Substitutions in a nanobody against ribonuclease VapC

The target was ribonuclease VapC from Actinomycetes: MTRWYLDTSAALKLLVDESESAELDSAIATASDVASCYLLETELRRAIARYDGLTQSDASDLLDRVDLHEVPPSLFREAGLLPGDALRSLDALHVAAAIRLGVDVVATYDRRMQQAVVAAGMRVVASGQDS

The starting nanobody, numbered sequentially along its chain, was: QVQLVESGGGLVQAGDSLRVSCAGSGFTFSEVLMGWFRQAPGKEREFVASISSSGRTNYADSVRGRFTISRDNAESMMYLQMNSLKPEDTAVYYCAAGAGKLRPLNRVSNVGYWGQGTQVTVSS

Here is the predicted structure of the unmutated complex.
Amino acid sequence: MTRWYLDTSAALKLLVDESESAELDSAIATASDVASCYLLETELRRAIARYDGLTQSDASDLLDRVDLHEVPPSLFREAGLLPGDALRSLDALHVAAAIRLGVDVVATYDRRMQQAVVAAGMRVVASGQDS
Amino acid sequence: QVQLVESGGGLVQAGDSLRVSCAGSGFTFSEVLMGWFRQAPGKEREFVASISSSGRTNYADSVRGRFTISRDNAESMMYLQMNSLKPEDTAVYYCAAGAGKLRPLNRVSNVGYWGQGTQVTVSS
Repeated sequence: MTRWYLDTSAALKLLVDESESAELDSAIATASDVASCYLLETELRRAIARYDGLTQSDASDLLDRVDLHEVPPSLFREAGLLPGDALRSLDALHVAAAIRLGVDVVATYDRRMQQAVVAAGMRVVASGQDS
Repeated sequence: QVQLVESGGGLVQAGDSLRVSCAGSGFTFSEVLMGWFRQAPGKEREFVASISSSGRTNYADSVRGRFTISRDNAESMMYLQMNSLKPEDTAVYYCAAGAGKLRPLNRVSNVGYWGQGTQVTVSS
């Protein structure tokens, strides 16, 4: 059973029509389930406005298949206590959520989040990303 | 193996209604994002409508308000009710099933499986 966590960068990659999109989709097919937190909903819907050819219905279809979890006050504290000084606040919330959910894999194209994920002992997938 | 079989196409007059159906087999129908695409002569295949496993529907702007997509998971059937048909709706209508776990069924490249198509012709 392999549980994945999906951040906004990976969700956007799935929605766009790029070579990495198909590779990421194939990699995620091995997951038993895919989870995230409710930050994903807000971040994704706001990001859609910047993409010609993507609609809110496209975001809704993806989000319908993701197990979205609440972001309680205790998660904010855990995110603030994560080691390292490069991780931005919203990215720290995603990493803290992934840790609390006990996921095996974090799908993200954000390199700072990738470093924090590895440091926390989880695996990173960013299919098709160079170096 | 995966099979998608369309039926119900035909020749109708402008303003008429028609319902096309798609029977799915060889996969867990209730878990798959399903949809309809169409191709008019000399044109590219285009999105018409989709319906998620939870029943969320999406429509191309050209058909919104006239077409209704539905599914019957118990019978492994998907339907497209086409009302107020126009000559511009003349096309081969294809049943489509999603390929990936998370990608929306909003473009041809996201389709994993196609039916053979059913012809719908709307005369003026």

Nothing here rests on a binding experiment; every structure and outcome is a prediction.

1. The first variant, R103F in CDR3, was inferior to the starting design by the score. The binder's Arg103 had formed a salt bridge with target Asp17 and hydrogen bonds to the backbone of target Leu14 and Val16. A phenyl ring can supply neither, which may be why the variant could not be placed reliably.

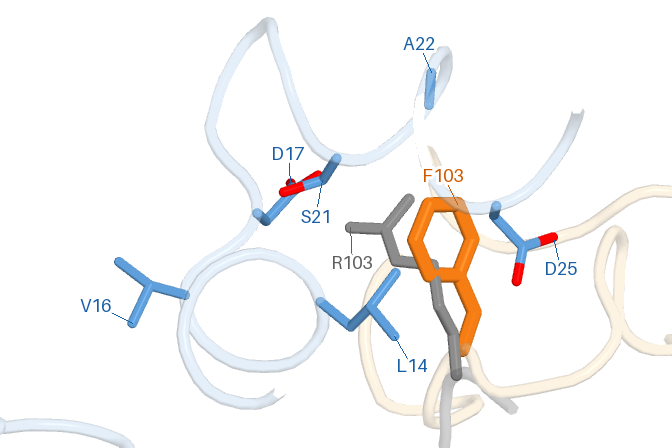
R103F, with the old side chain in gray, the new one in orange, and target residues including Leu14, Val16 and Asp17 in blue. In every panel, a dashed line is a polar contact in that particular model; some don't hold up in repeat predictions, and the text doesn't count them.

2. N58Q, in CDR2, also scored as inferior. The binder's Asn58 had hydrogen-bonded to target Ser57 and Asp61. Glutamine carries the same amide one carbon farther out, perhaps too far for that arrangement, but no dependable pose emerged to confirm this.

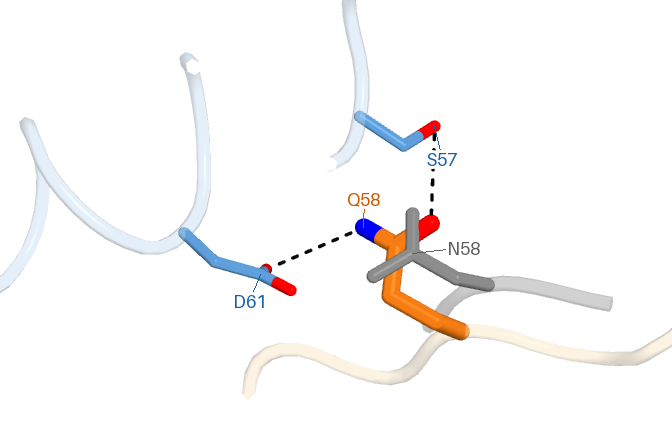
N58Q beside target Ser57 and Asp61.

3. Combining S52N, N58Q and K101W gave a variant inferior to the start. The binder's Ser52 had only grazed target Asp64, while its Lys101 had rested on target Ile28 and hydrogen-bonded to the backbone of target Ala31. The new complex was uncertain, and no single substitution could be blamed.

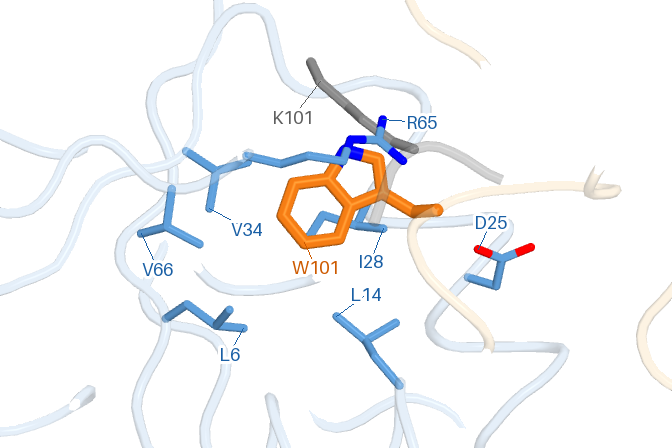
K101W among target residues including Leu14, Ile28, Val34 and Arg65.

4. R56K, K101W and R103F together were likewise inferior by the score. They replaced the binder's Arg56, which had lain against target Ser60, and removed the polar side chains at 101 and 103. Without a trustworthy pose, it was unclear what the new rings offered in return.

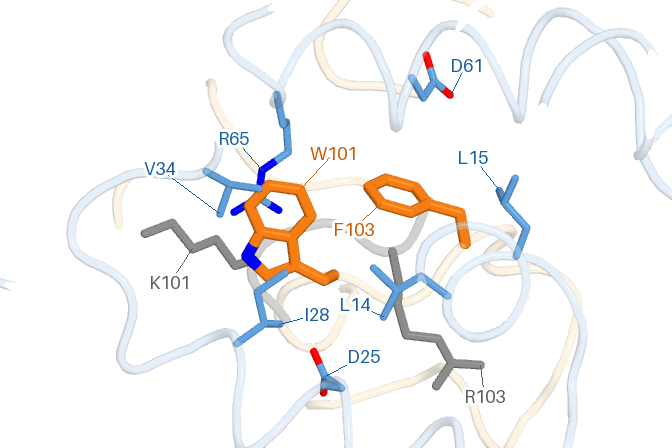
K101W and R103F with target residues including Leu14, Leu15, Ile28 and Val34.

5. The variant carrying S54A, N58Q and R103F was far inferior, so the starting design remained the best design so far. Alanine lacks the hydroxyl of the binder's Ser54, which had hydrogen-bonded to target Asp64. That may have compounded two substitutions already unfavorable alone, although the variant's placement was too uncertain to tell.

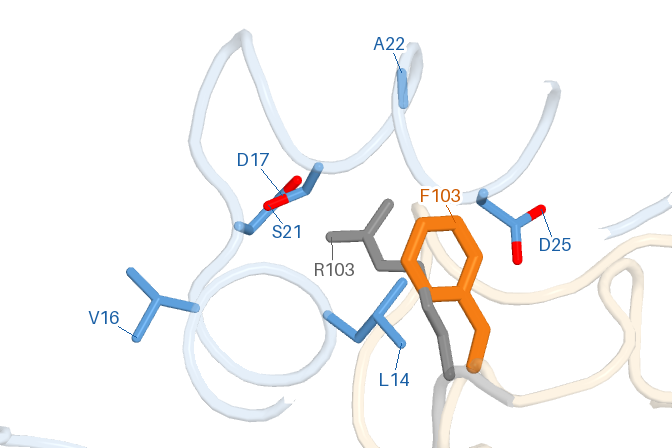
R103F near target Leu14, Asp17, Ser21 and Asp25.

6. N58Q, K101W and R103F together were far superior by the score, and all three were carried forward. The nanobody shifted on the target. Its Trp101 kept the backbone hydrogen bond to target Asp25 and spread across Leu14, Ile28, Val34, Arg65 and Val66. Its Phe103 lay against target Leu15, Asp61, Leu62 and Arg65, with a main-chain hydrogen bond to the backbone of Leu14. Its Gln58 touched target Ser57 and hydrogen-bonded to Asp58. Meanwhile, the binder's Leu102 left target Ile28 and Arg65 for Ser21, and its Gly100 backbone bonded to target Arg65. The rings probably helped by covering nonpolar surface in the new pose. Each pair of these substitutions had already appeared in an inferior variant, albeit with another change, suggesting that the three depended on one another.

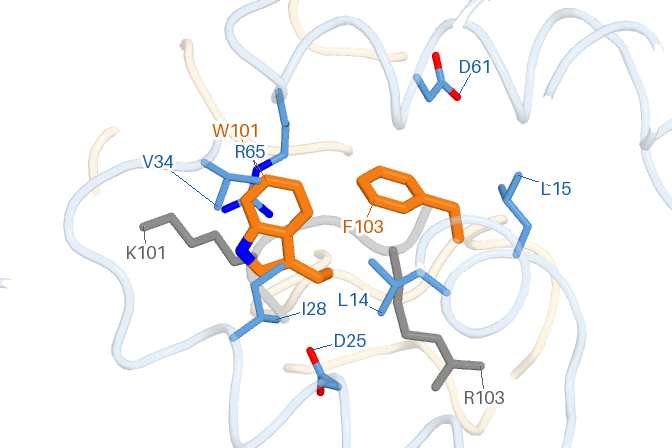
K101W and R103F with target Leu14, Leu15, Asp25, Ile28, Val34, Asp61 and Arg65.

7. W101F proved far inferior to this new design and yielded no reliable pose. Phenylalanine is aromatic too, but its smaller ring presumably could not span the target patch from Leu14 to Val66 as tryptophan had.

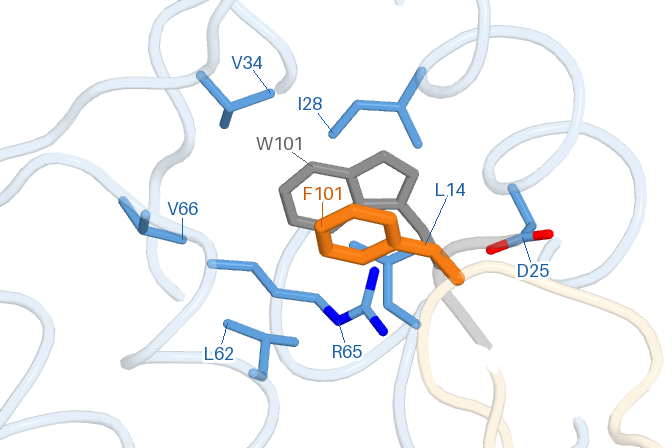
W101F amid target residues including Leu14, Ile28, Val34 and Val66.

8. By the score, F103P was also far inferior, and its position on the target was unresolved. Proline has no backbone NH to donate, constrains the loop and lacks an aromatic ring. It may therefore have cost both the main-chain bond to target Leu14 and the packing against Leu15 and Leu62.

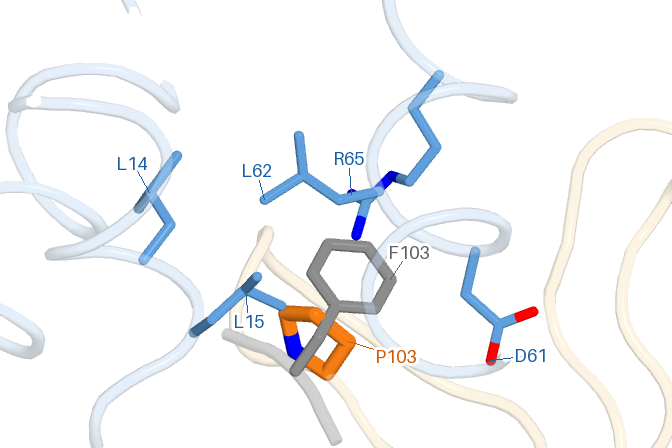
F103P near target Leu14, Leu15, Asp61, Leu62 and Arg65.

9. S54N scored about level with the best design so far and was not kept. Asparagine hydrogen-bonded to target Asp64 as serine had, so either small polar side chain seemed adequate at this CDR2 position.

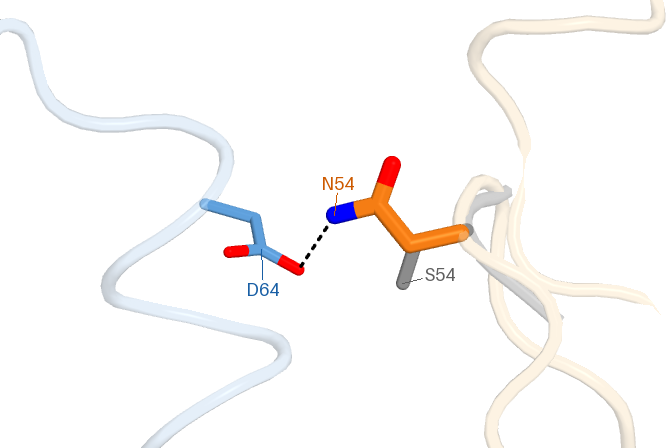
S54N beside target Asp64.

10. G98Q, in CDR3, was superior by the score and was retained. Glycine had made no consistent contact, and glutamine only brushed target Arg65. So light a touch did not clearly explain the gain, though replacing a flexible glycine might have steadied the loop.

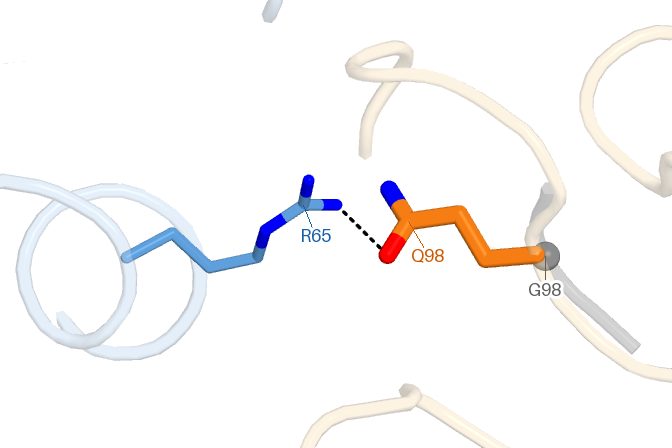
G98Q beside target Arg65.

11. L102I came out far inferior to the best design so far. Leucine had packed against target Leu14, Ser21 and Asp25, whereas isoleucine no longer reached Leu14. The binder's Arg107 also lost its hydrogen bond to the backbone of target Leu15. Branching closer to the main chain probably disturbed the fit of CDR3, and new contacts from the binder's Glu31, Leu33 and Ser52 did not compensate.

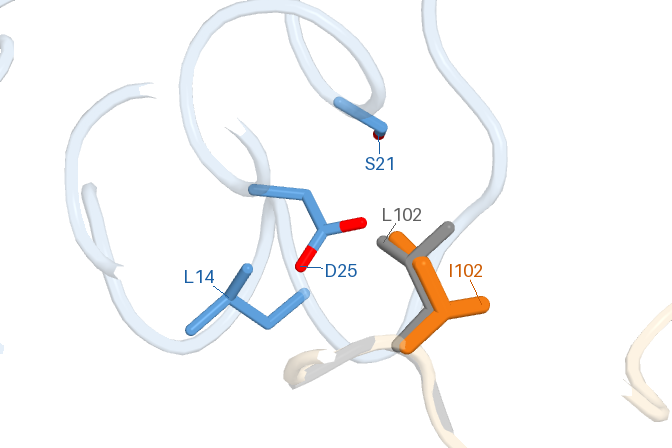
L102I with target Leu14, Ser21 and Asp25.

12. With L33K, in CDR1, the score was inferior. Leucine had scarcely reached target Asp61, while lysine packed against it and formed a salt bridge. These contacts did not account for the result; possibly, stripping water from the charges cost more than their pairing returned.

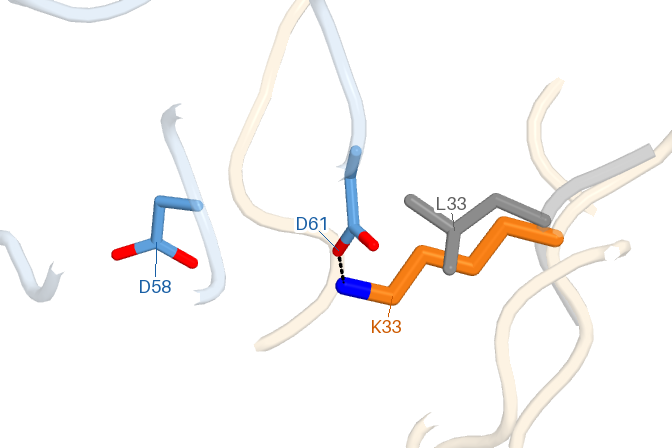
L33K near target Asp58 and Asp61.

13. S52K was far inferior by the score. Where serine had skimmed target Asp61 and Asp64, lysine made a salt bridge with Asp61 and a hydrogen bond to Ser57. However, the binder's Ser54 lost its bond to target Asp64, and its Arg56 lost both packing against target Ser60 and a salt bridge with Asp61. The long, charged side chain may have crowded its CDR2 neighbors.

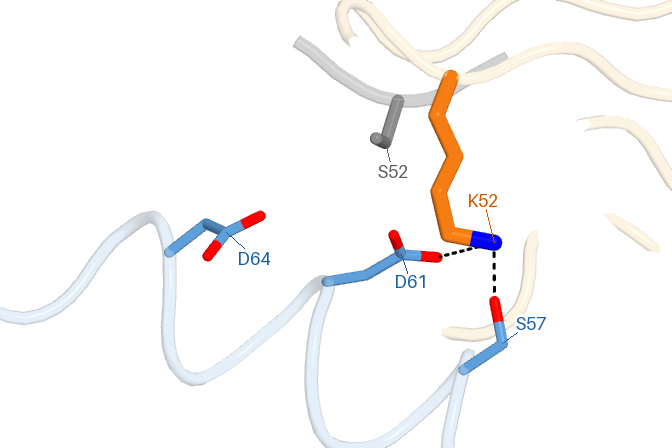
S52K with target Ser57, Asp61 and Asp64.

14. W101D produced a far inferior variant with no credible pose of its own. It exchanged the large ring covering target Leu14, Ile28 and Val34 for a short carboxylate, likely a poor match for both that nonpolar patch and nearby target Asp25.

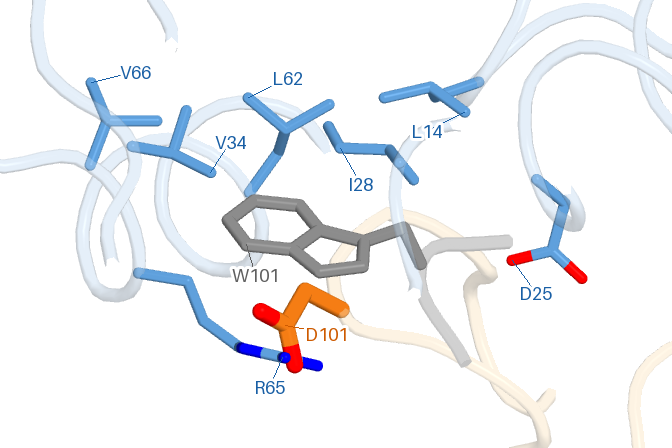
W101D laid onto the earlier design's pose, with target residues including Leu14, Asp25, Ile28 and Val34.

15. F103E, too, was far inferior by the score. Glutamate preserved the backbone bond to target Leu14 and still touched Leu15 and Leu62, but it brought a negative charge close to target Asp61. Repulsion, and the cost of holding a charge against leucines, were plausible causes. The binder also lost the contacts of Ser54 with target Asp64 and of Trp101 with target Val66.

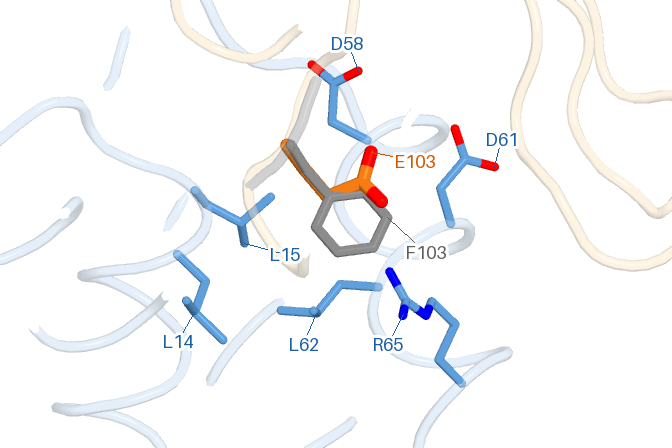
F103E among target residues including Leu14, Leu15, Asp61 and Leu62.

16. S52N, this time alone, was superior by the score and joined the best design so far. Asparagine turned serine's glancing contacts with target Asp61 and Asp64 into hydrogen bonds, and the binder's Gln58 gained a bond to Asp61. In exchange, its Ser54 stopped bonding to target Asp64, its Arg56 lost the salt bridge with target Asp61, and its Phe103 left target Arg65. S52K had shared the Ser54 and salt-bridge losses, so the difference probably lay in how well a compact amide fitted between the aspartates.

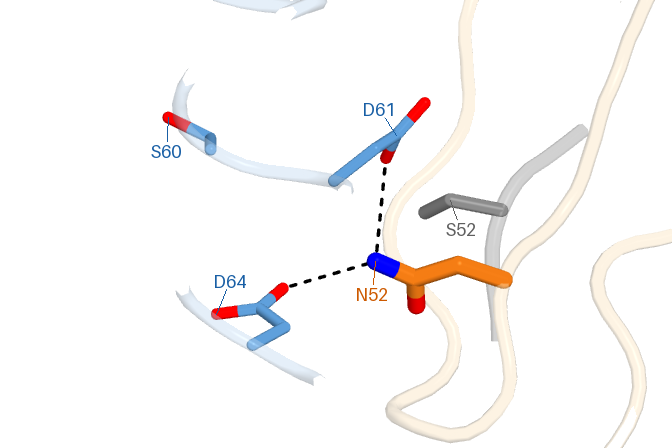
S52N with target Ser60, Asp61 and Asp64.

17. F103Y was roughly equivalent by the score, and phenylalanine stayed. Tyrosine made the same backbone bond to target Leu14 and lay against Leu15, Asp61 and Leu62 as before, while the binder's Trp101 picked up target Leu62. The added hydroxyl appeared to be tolerated without benefit.

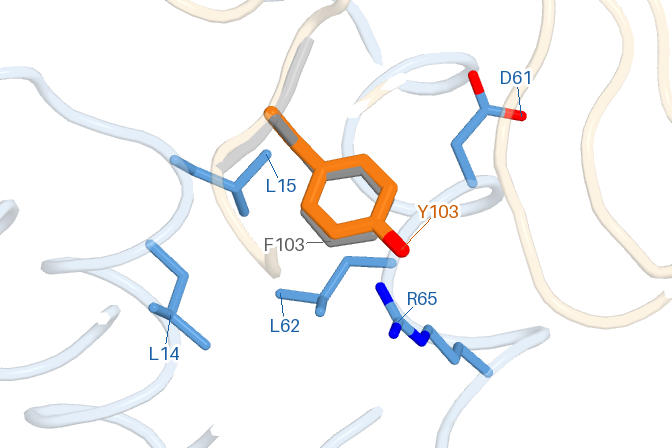
F103Y near target Leu14, Leu15, Asp61, Leu62 and Arg65.

The best design overall carried S52N, N58Q, G98Q, K101W and R103F. It was far superior to the start by the score, and its interface was predicted with confidence. Its sequence was: QVQLVESGGGLVQAGDSLRVSCAGSGFTFSEVLMGWFRQAPGKEREFVASINSSGRTQYADSVRGRFTISRDNAESMMYLQMNSLKPEDTAVYYCAAQAGWLFPLNRVSNVGYWGQGTQVTVSS

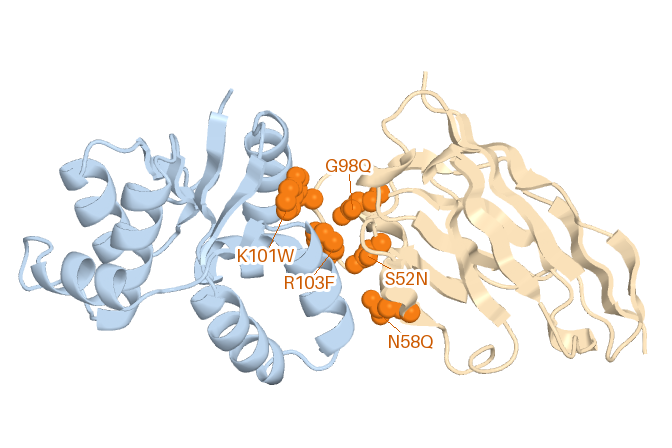
The whole final complex, with the target in pale blue, the binder in pale orange and the side chains that differ from the start as orange spheres.

Against this target, the predictions favored a hydrophobic run in CDR3: tryptophan at 101 over target Leu14, Ile28 and Val34, leucine at 102 reaching target Leu14, and phenylalanine or tyrosine at 103 against target Leu15 and Leu62. Hydrogen bonds from the loop's backbone to target Leu14, Asp25 and Arg65 accompanied this packing. The aromatic pair was favored only in combination with glutamine at 58.

Around that core, the predictions favored neutral polar side chains: asparagine at 52 and glutamine at 58 facing the target's acidic Asp58, Asp61 and Asp64, serine or asparagine at 54, and glutamine at 98, which hydrogen-bonded to target Arg65 in the final model. They disfavored a smaller ring at 101, isoleucine at 102, proline at 103, acidic residues at 101 or 103, and lysine at 33 or 52, even though each lysine formed a salt bridge.